Q: Here is a chemical puzzle. One face of a target protein offers a greasy helical strip, but lysines and arginines crowd around it, a few acids sit among them, and a loop at the edge exposes its backbone. How does a small helical binder cover the grease and answer the charges at once? The target is a polymerase beta nucleotidyltransferase domain-containing protein from the Parcubacteria group, and the binder is an 87-residue minibinder.
Target sequence: MISVPLLSQEFAELASERGLVLGVLFGSQATGKTHAQSDIDIGFIAERRLGLREIAELQEELMTKTGYGNIELVDLKNAPPLLLKKVAEEGVLLYEQEVDLFNRFKVYSIKLYMEARPLYKLQGASIQSFIKRHA
Starting binder sequence: SIEIFIKVLDGLFMGEEPSDEEIEELRKEIVSEGGAEAYLRLMDEEALKDFLFIIEIIRENGLFEDPEVLDEFIDAVEDEIEEVESQ

The predicted pose of the binder on its target:
């Protein structure tokens, strides 16, 4: 069993040193649907864009500090809308630099997902109406 | 139209309060001809639940100046979800 308080504490220390503004646990560890060898998925936002090498270094440091061997960091600024929605809906907050930052992230993420998909149950009916009017 | 809601949500993500003009346009959309109910009936169940999720976050965290407008909208969305689920 992982300790969310430990993750939160170690992430927050790393965040103050490295310019991270948001950390969110998601995936199987956040939902409790874990198996042996389940990864620890952590989404983050940083003040500046981090390269793949910097992200790998953060991963290693966090694994060392927590003692957990399967931490995967995901840059939420580069995540697709469906992943953002997943993080918004099931995520457990580890760290936010400002009050309500995670709440604003949730609003943005769901909004972005809604913009990316059709919202209407009548799309098929609309097509059929067009066909009938022009048949 | 959902467009004013999307515009207001985008601003809130940037840390911006909606303008008086945007609030007034939002009120018109909720209470005007066709009303919120007419727009909600076009949305599928997933979209309704996503919309409710967003509105509840905005309401619970004080991200909108007029909570009575949000409460009316929440009630309308919840009623439509219940109607869809009963079919």

A: Every structure and every binding result discussed here is computed, not measured. In the starting model, the binder's helix 1 and helix 4 cover the target's helical strip around Val107, Ile110, Lys111 and Met114. The binder's Asp10, Asp44, Glu46 and Asp50 face target lysines and arginines, while the stretch from Arg41 to Asp44 runs along the target loop from Arg117 to Lys121. Each design below changes the working design, meaning the best one so far.

Q: Start in helix 4 with Ile57Gln. The binder's Ile57 rests against target Asn103, Lys106 and Val107. Does a polar side chain of similar reach serve there?

A: It scores far below the working design, which stays as it is. The model finds no placement it trusts, so there are no new contacts to read. A likely reason is that glutamine brings polarity to a spot where isoleucine buries grease against Val107.

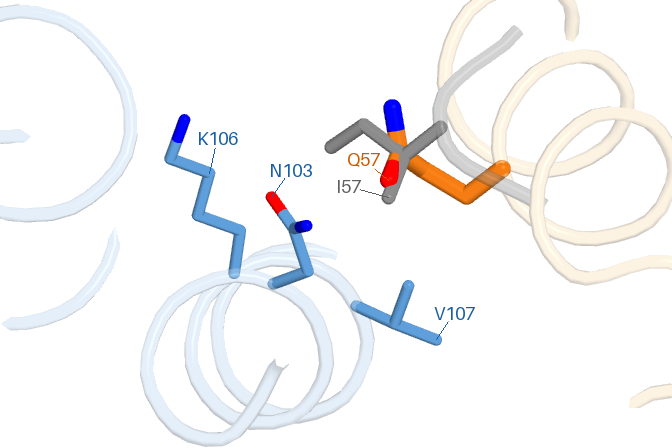
Ile57Gln laid onto the earlier design's pose, with the old side chain in gray, the new one in orange and target Asn103, Lys106 and Val107 in blue. Throughout, dashed lines are the polar contacts of just the one model drawn; some don't hold up in repeat predictions, and the text doesn't count them.

Q: Next, three substitutions together: Leu9Glu, Phe13Val and Asp44Glu. Leu9 covers target Val107 and Lys111; Phe13 lies against Arg104, Phe105 and Tyr108; Asp44 forms a salt bridge with Arg117, a backbone-to-backbone hydrogen bond with Leu119 and a contact with Lys121.

A: This design is predicted to impair binding severely, and it is set aside. Its pose is too uncertain to show what replaces the old contacts. Glu9 probably costs something by putting a charge beside Val107, but the three effects cannot be separated.

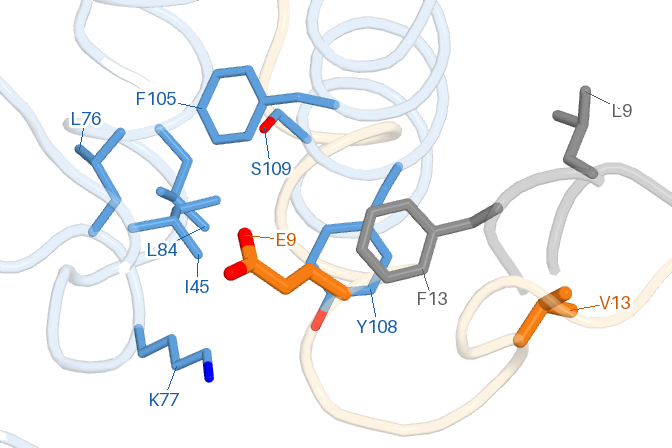
Leu9Glu and Phe13Val laid onto the earlier design's pose, near target Phe105 and Tyr108.

Q: Now Ile6Phe in helix 1 with Ile30Leu in helix 2. Ile6 touches target Lys111, while Ile30 has no steady contact with the target.

A: The pair comes out ahead in the prediction and becomes the working design. Phe6 still lies against Lys111, Leu30 still touches nothing on the target, and Leu42 loses its backbone hydrogen bond with Lys121. The larger phenylalanine may cover more of the surface, though this design alone cannot say which substitution helps.

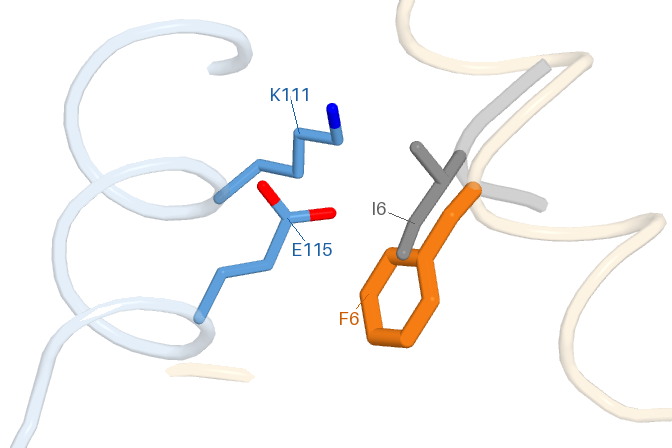
Ile6Phe beside target Lys111 and Glu115.

Q: What about Glu3Phe, Ala38Lys and Glu46Met? Only Glu46 of these meets the target, through a salt bridge with Arg117.

A: The trio underperforms in silico, by a clear but not extreme margin, and is dropped. Met46 makes only slight contact with target Tyr113 and Arg117, although the binder's Leu42 and Met43 now reach Tyr120. The lost negative charge opposite Arg117 is a plausible cause, with the other two substitutions not ruled out.

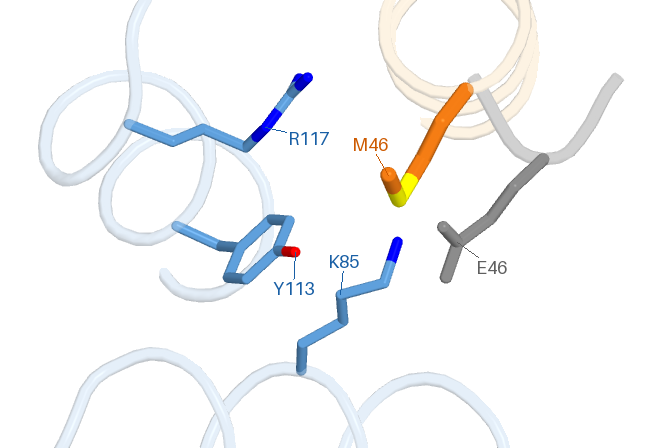
Glu46Met near target Lys85, Tyr113 and Arg117.

Q: Then Glu3Lys, Asp10Arg and Tyr39Ile. Asp10 has a salt bridge with target Lys111; Glu3 and Tyr39 have no steady partner.

A: Far behind in the prediction, so the working design stands. No dependable pose emerges. Arg10 would set a positive charge against Lys111, which likely hurts, but the design does not test that substitution alone.

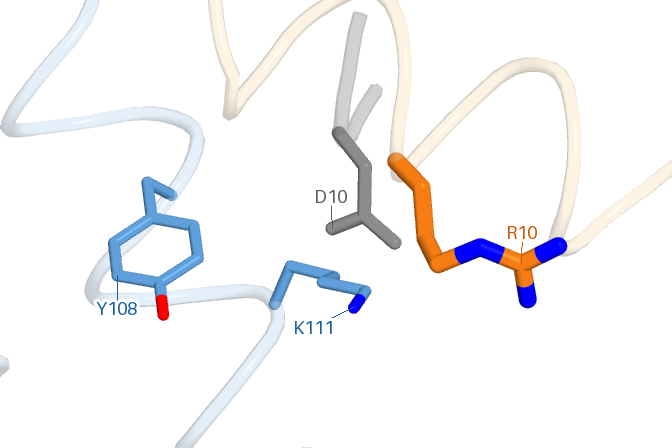
Asp10Arg laid onto the earlier design's pose, near target Tyr108 and Lys111.

Q: Ile57 again, this time as Ile57Met, joined by Leu63Tyr. Ile57 still covers Asn103, Lys106 and Val107, and Leu63, in a loop, leans on target Asp100 and Arg104.

A: The result is far below the working design, and neither substitution is kept. The modelled placement is again unreliable. Methionine is also hydrophobic, so polarity does not explain this result, and the blame may lie with either position.

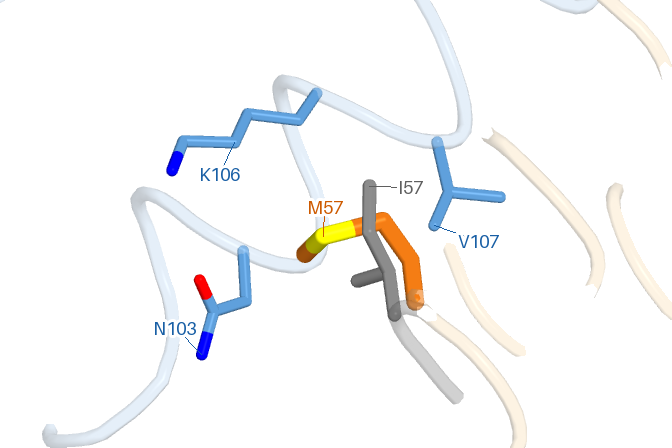
Ile57Met near target Asn103, Lys106 and Val107.

Q: One substitution alone now: Tyr39Glu in helix 3. Tyr39 has no steady contact with the target.

A: It is predicted to improve binding, and Glu39 is carried forward. The new residue hydrogen-bonds to target Tyr120 and rests against it. Nearby, Leu42 gains contact with Tyr120 and regains its backbone hydrogen bond with Lys121, while Asp44 again pairs backbone to backbone with Leu119. A polar partner for Tyr120 probably helps to settle this edge.

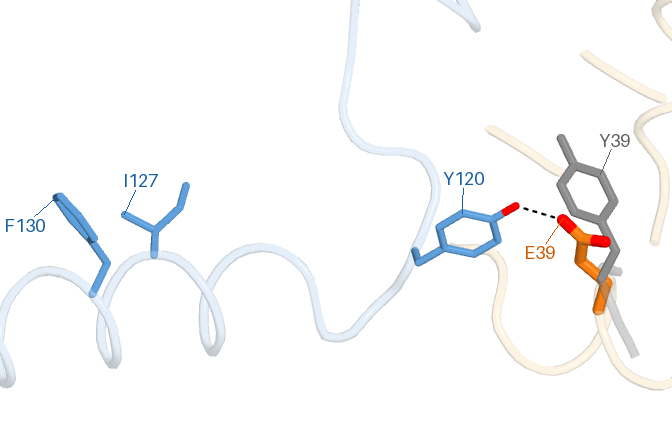
Tyr39Glu near target Tyr120, Ile127 and Phe130.

Q: Consider Asp10Tyr with Leu42Phe. Asp10 holds its salt bridge with Lys111; Leu42 covers Tyr120 and shares a backbone-to-backbone hydrogen bond with Lys121.

A: This pair underperforms in silico by a wide margin and goes no further. The new side chains have no trustworthy position. Tyr10 gives up the negative charge that faces Lys111, a likely cost, but the part played by Phe42 stays unknown.

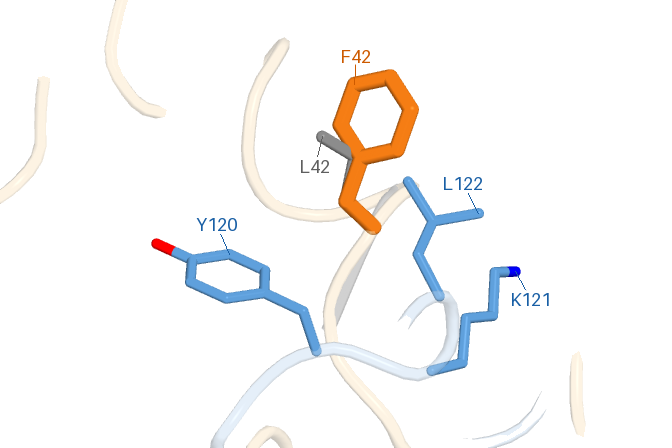
Leu42Phe near target Tyr120, Lys121 and Leu122.

Q: And Leu42Gly with Asn61Gln? Leu42 has the contacts just described, and Asn61 both hydrogen-bonds to target Asn103 and lies against it.

A: Predicted binding is much poorer, and the working design is unchanged. Gly42 has only a faint contact with Lys121, and Gln61 only a faint one with Asn103. Leu63 also loses Asp100, while Asp50 gains contact with Lys85. Glycine has no side chain to cover Tyr120, which may matter, but both positions weaken together.

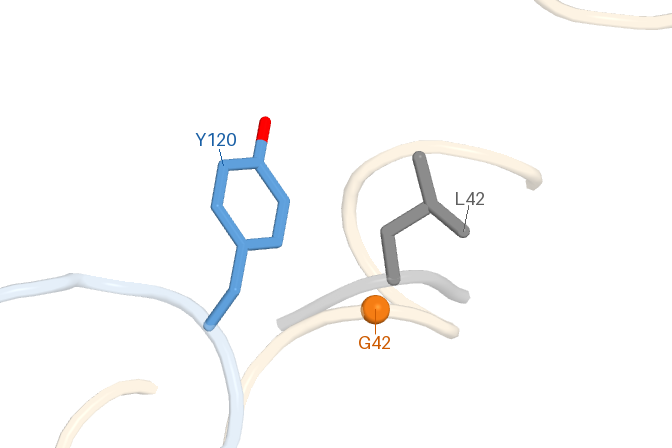
Leu42Gly near target Tyr120.

Q: Take position 6 by itself: Phe6Ile, restoring the original residue. In the working design, Phe6 lies against target Lys111, Met114 and Glu115.

A: The reversal scores far below the working design, so Phe6 stays. No reliable pose accompanies it. Since nothing else changes, phenylalanine is clearly favored here in this background, perhaps because it covers more surface. The contacts do not explain why the loss is so large.

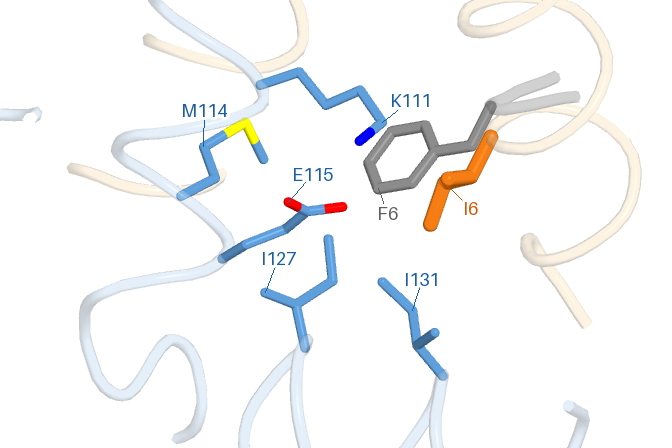
Phe6Ile near target Lys111, Met114, Glu115, Ile127 and Ile131.

Q: Leu12Ala and Leu63Met come next. Leu12 only grazes target Arg104, and Leu63 rests against Asp100 and Asn103.

A: They come out far behind in the prediction and are not adopted. Ala12 still just grazes Arg104, while Met63 trades Asp100 for Arg104 and keeps Asn103. Such modest shifts do not account for so large a drop, and its source remains open.

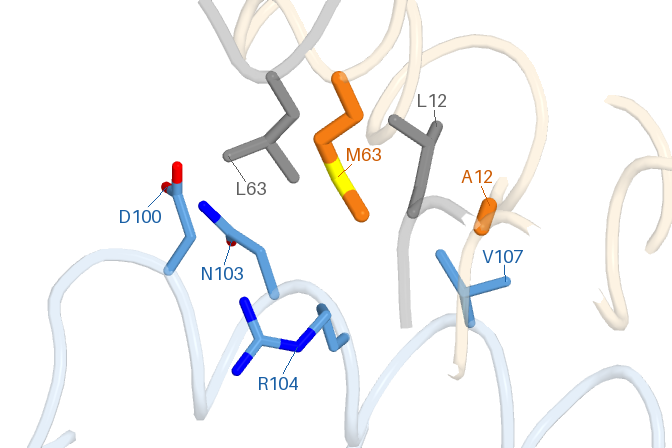
Leu12Ala and Leu63Met near target Asp100, Asn103, Arg104 and Val107.

Q: How about Asp10Gln with Ala47Phe? Asp10 forms the salt bridge with Lys111, and the small Ala47 in helix 4 sits against target Leu119.

A: The design is predicted to impair binding strongly, and it is left behind. Gln10 keeps a hydrogen bond to Lys111 but not the charge. Phe47 turns to Met114 instead of Leu119, Leu42 loses Tyr120, and Asp44 loses its backbone link to Leu119. The bulk of Phe47 may disturb this edge, though Gln10 could share the cost.

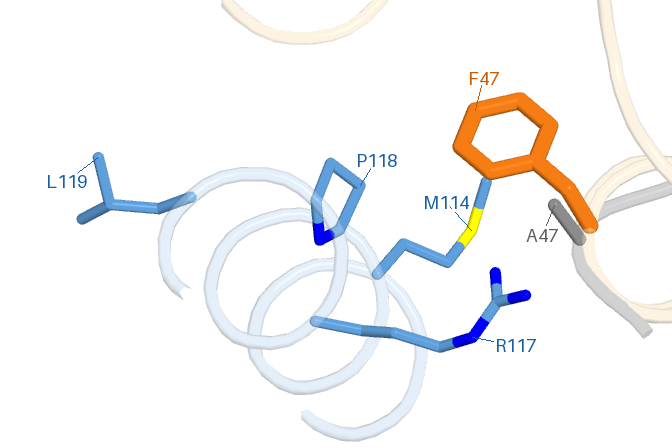
Ala47Phe near target Met114, Arg117, Pro118 and Leu119.

Q: Another substitution on its own: Asp44Trp. Asp44 pairs its charge with target Arg117 and its backbone with Leu119.

A: It falls far below the working design, which keeps Asp44. The model cannot place the variant with confidence. With nothing else altered, the loss belongs to this substitution, and the likeliest reason is that tryptophan has no negative charge to offer Arg117.

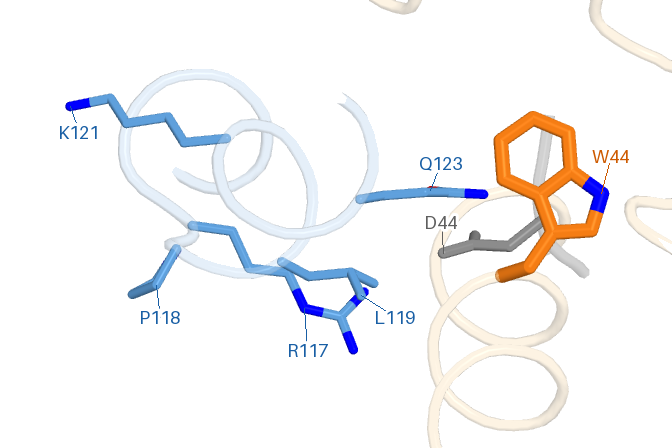
Asp44Trp near target Arg117, Pro118, Leu119, Lys121 and Gln123.

Q: Now Phe51Met, Glu65Asp and Ala76Leu. Phe51 covers target Met114; the other two residues have no steady contact with the target.

A: Together they outperform the working design in silico and replace it. Met51 still rests against Met114, and positions 65 and 76 still touch nothing on the target. The contacts give no reason for the gain, so no single substitution earns the credit.

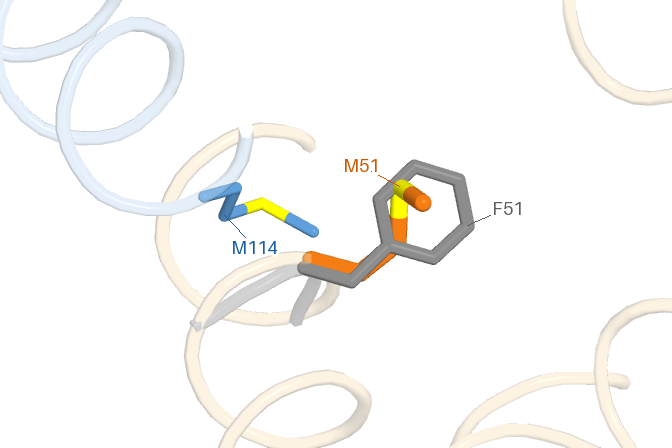
Phe51Met near target Met114.

Q: Three substitutions on the greasy side: Phe53Glu, Ile54Phe and Leu63Lys. Phe53 lies against target Glu89 and Ile110, Ile54 against Val107 and Ile110, and Leu63 against Asp100 and Asn103.

A: Computed binding is far worse, and all three are discarded. No credible pose is left to inspect. Glu53 would bring a negative charge toward Glu89, a probable penalty, but the shares of the other two are hidden.

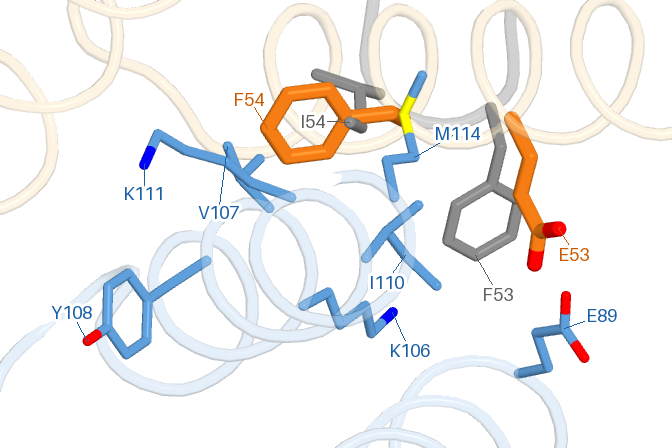
Phe53Glu and Ile54Phe laid onto the earlier design's pose, near target Glu89, Val107 and Ile110.

Q: What of Arg41Gln with Asp44Ile? Arg41 uses its backbone to hydrogen-bond to target Lys121, and Asp44 has its salt bridge with Arg117 and backbone link to Leu119.

A: The pair scores far lower than the working design, which remains in place. Its binding pose is unresolved. Like tryptophan, Ile44 lacks the charge that answers Arg117, which may be the main fault; any contribution from Gln41 is unclear.

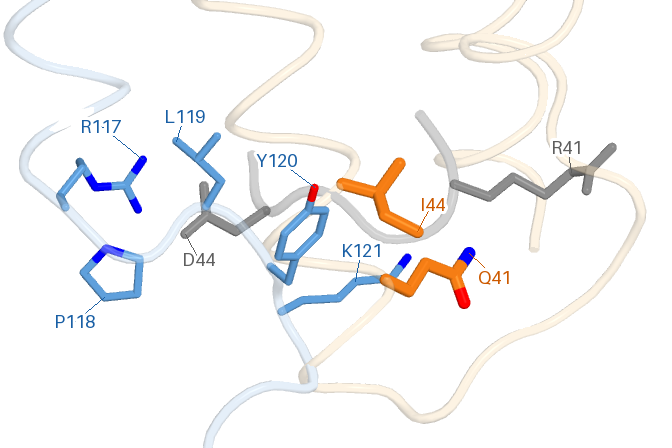
Arg41Gln and Asp44Ile laid onto the earlier design's pose, near target Arg117, Leu119 and Lys121.

Q: Then Leu26Ile in helix 2 and Leu42Ile in helix 3. Leu26 has no steady target contact; Leu42 covers Tyr120 and pairs by backbone with Lys121.

A: This design comes out ahead in the prediction and becomes the working design. Ile42 retains both the contact with Tyr120 and the backbone pairing with Lys121, and Ile26 remains away from the target. With the listed contacts unchanged, the gain is unexplained and cannot be assigned to either residue.

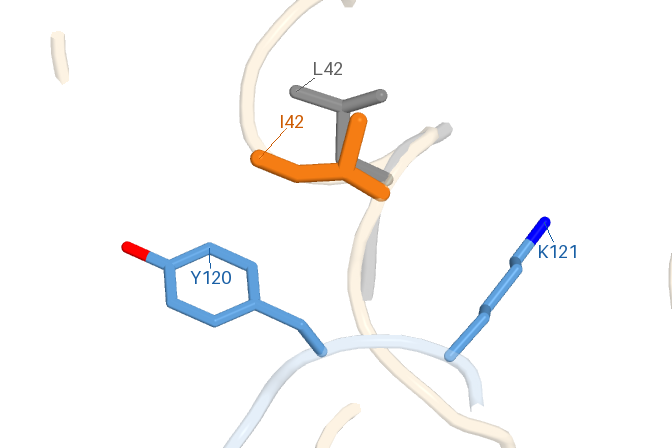
Leu42Ile near target Tyr120 and Lys121.

Q: Next, Asp10Lys, Phe13Glu and Glu46Gln. Asp10 pairs with Lys111; Phe13 covers Arg104, Phe105 and Tyr108; Glu46 has salt bridges with Lys85 and Arg117 and a hydrogen bond to Tyr113.

A: Binding is predicted to suffer greatly, so none is kept. The variant has no pose worth interpreting. Lys10 would oppose Lys111 with a like charge, one probable cause among three substitutions that each alter an important contact.

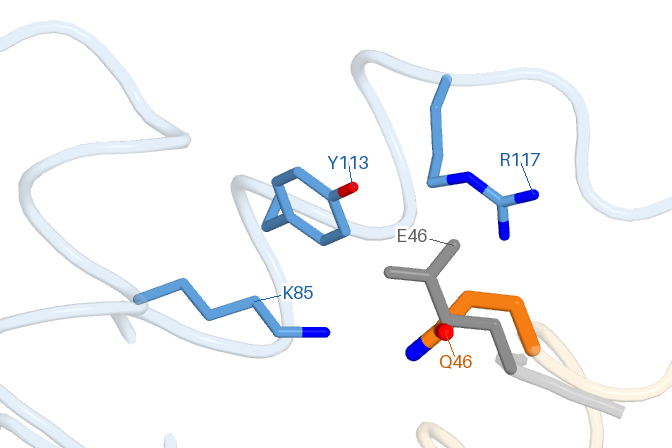
Glu46Gln laid onto the earlier design's pose, near target Lys85, Tyr113 and Arg117.

Q: And Ile42Val, Glu46Asp and Met51Arg? Ile42 covers Tyr120, Glu46 has the charged and polar partners just named, and Met51 rests against Met114.

A: The trio lands far below the working design and is rejected. Its interface cannot be modelled with confidence. Arg51 would put a charge against the greasy Met114, a likely problem, yet the smaller Val42 and shorter Asp46 may also contribute.

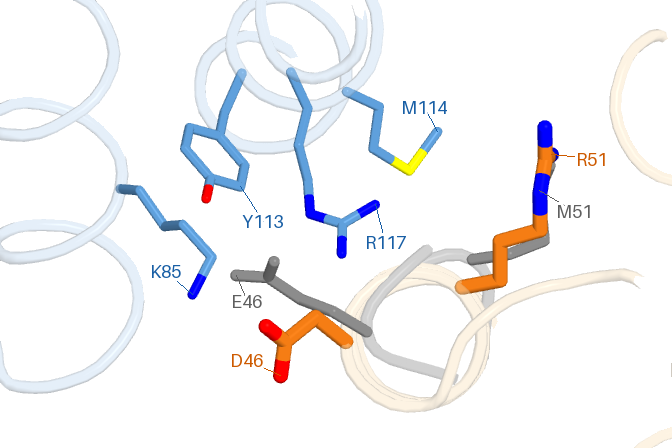
Glu46Asp and Met51Arg near target Lys85, Tyr113, Met114 and Arg117.

Q: Which design is the overall best, and how does it compare with the start?

A: It is the one that gains Leu26Ile and Leu42Ile on top of the earlier accepted substitutions. It scores far above the starting design, and its modelled interface is confident.
Final binder sequence: SIEIFFKVLDGLFMGEEPSDEEIEEIRKELVSEGGAEAELRIMDEEALKDMLFIIEIIRENGLFDDPEVLDEFIDLVEDEIEEVESQ

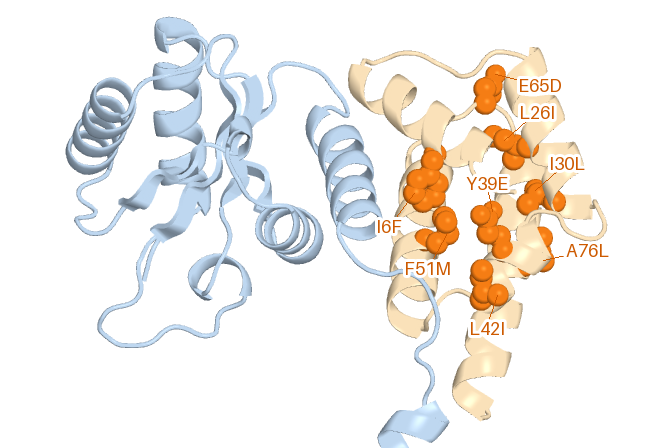
The whole final complex, with the target in pale blue, the binder in pale orange and the side chains that differ from the start as orange spheres.

Q: So what does this target want from a binder?

A: The predictions favor a hydrophobic core flanked by negative charges. Along the target's helical strip, they favor Phe6 against Lys111, Met114 and Glu115, and Ile57 against Asn103, Lys106 and Val107. These have the firmest support, since Phe6Ile and Ile57Gln each fail alone. Leu9, Phe13, Phe53 and Ile54 fill out the same surface, though their replacements are tested only in combinations. Position 51 seems to accept phenylalanine or methionine against Met114; arginine there appears only in a failed trio.

For the positive rim, the predictions favor acids: Asp44 toward Arg117, Glu46 toward Lys85 and Arg117, and Asp10 toward Lys111. Asp44 has the clearest case, because tryptophan fails there alone. At position 10, arginine, lysine, tyrosine and glutamine all sit in losing designs, but always with other substitutions. Even Asp44Glu and Glu46Asp, which keep the charge, occur only in losing trios, so side-chain length may matter too.

At the loop, a leucine or isoleucine at position 42 suits Tyr120 while the backbone pairs with Lys121. Glu39 helps on its own, although its contact with Tyr120 is not among those listed for the final model. Small Ala47 fits beside Leu119, and Asn61 suits Asn103, both with shared evidence.

What the predictions advise against is polarity at position 57 and loss of the acid at position 44. More tentatively, they disfavor positive charge at position 10, a negative charge near Glu89, and bulk at position 47.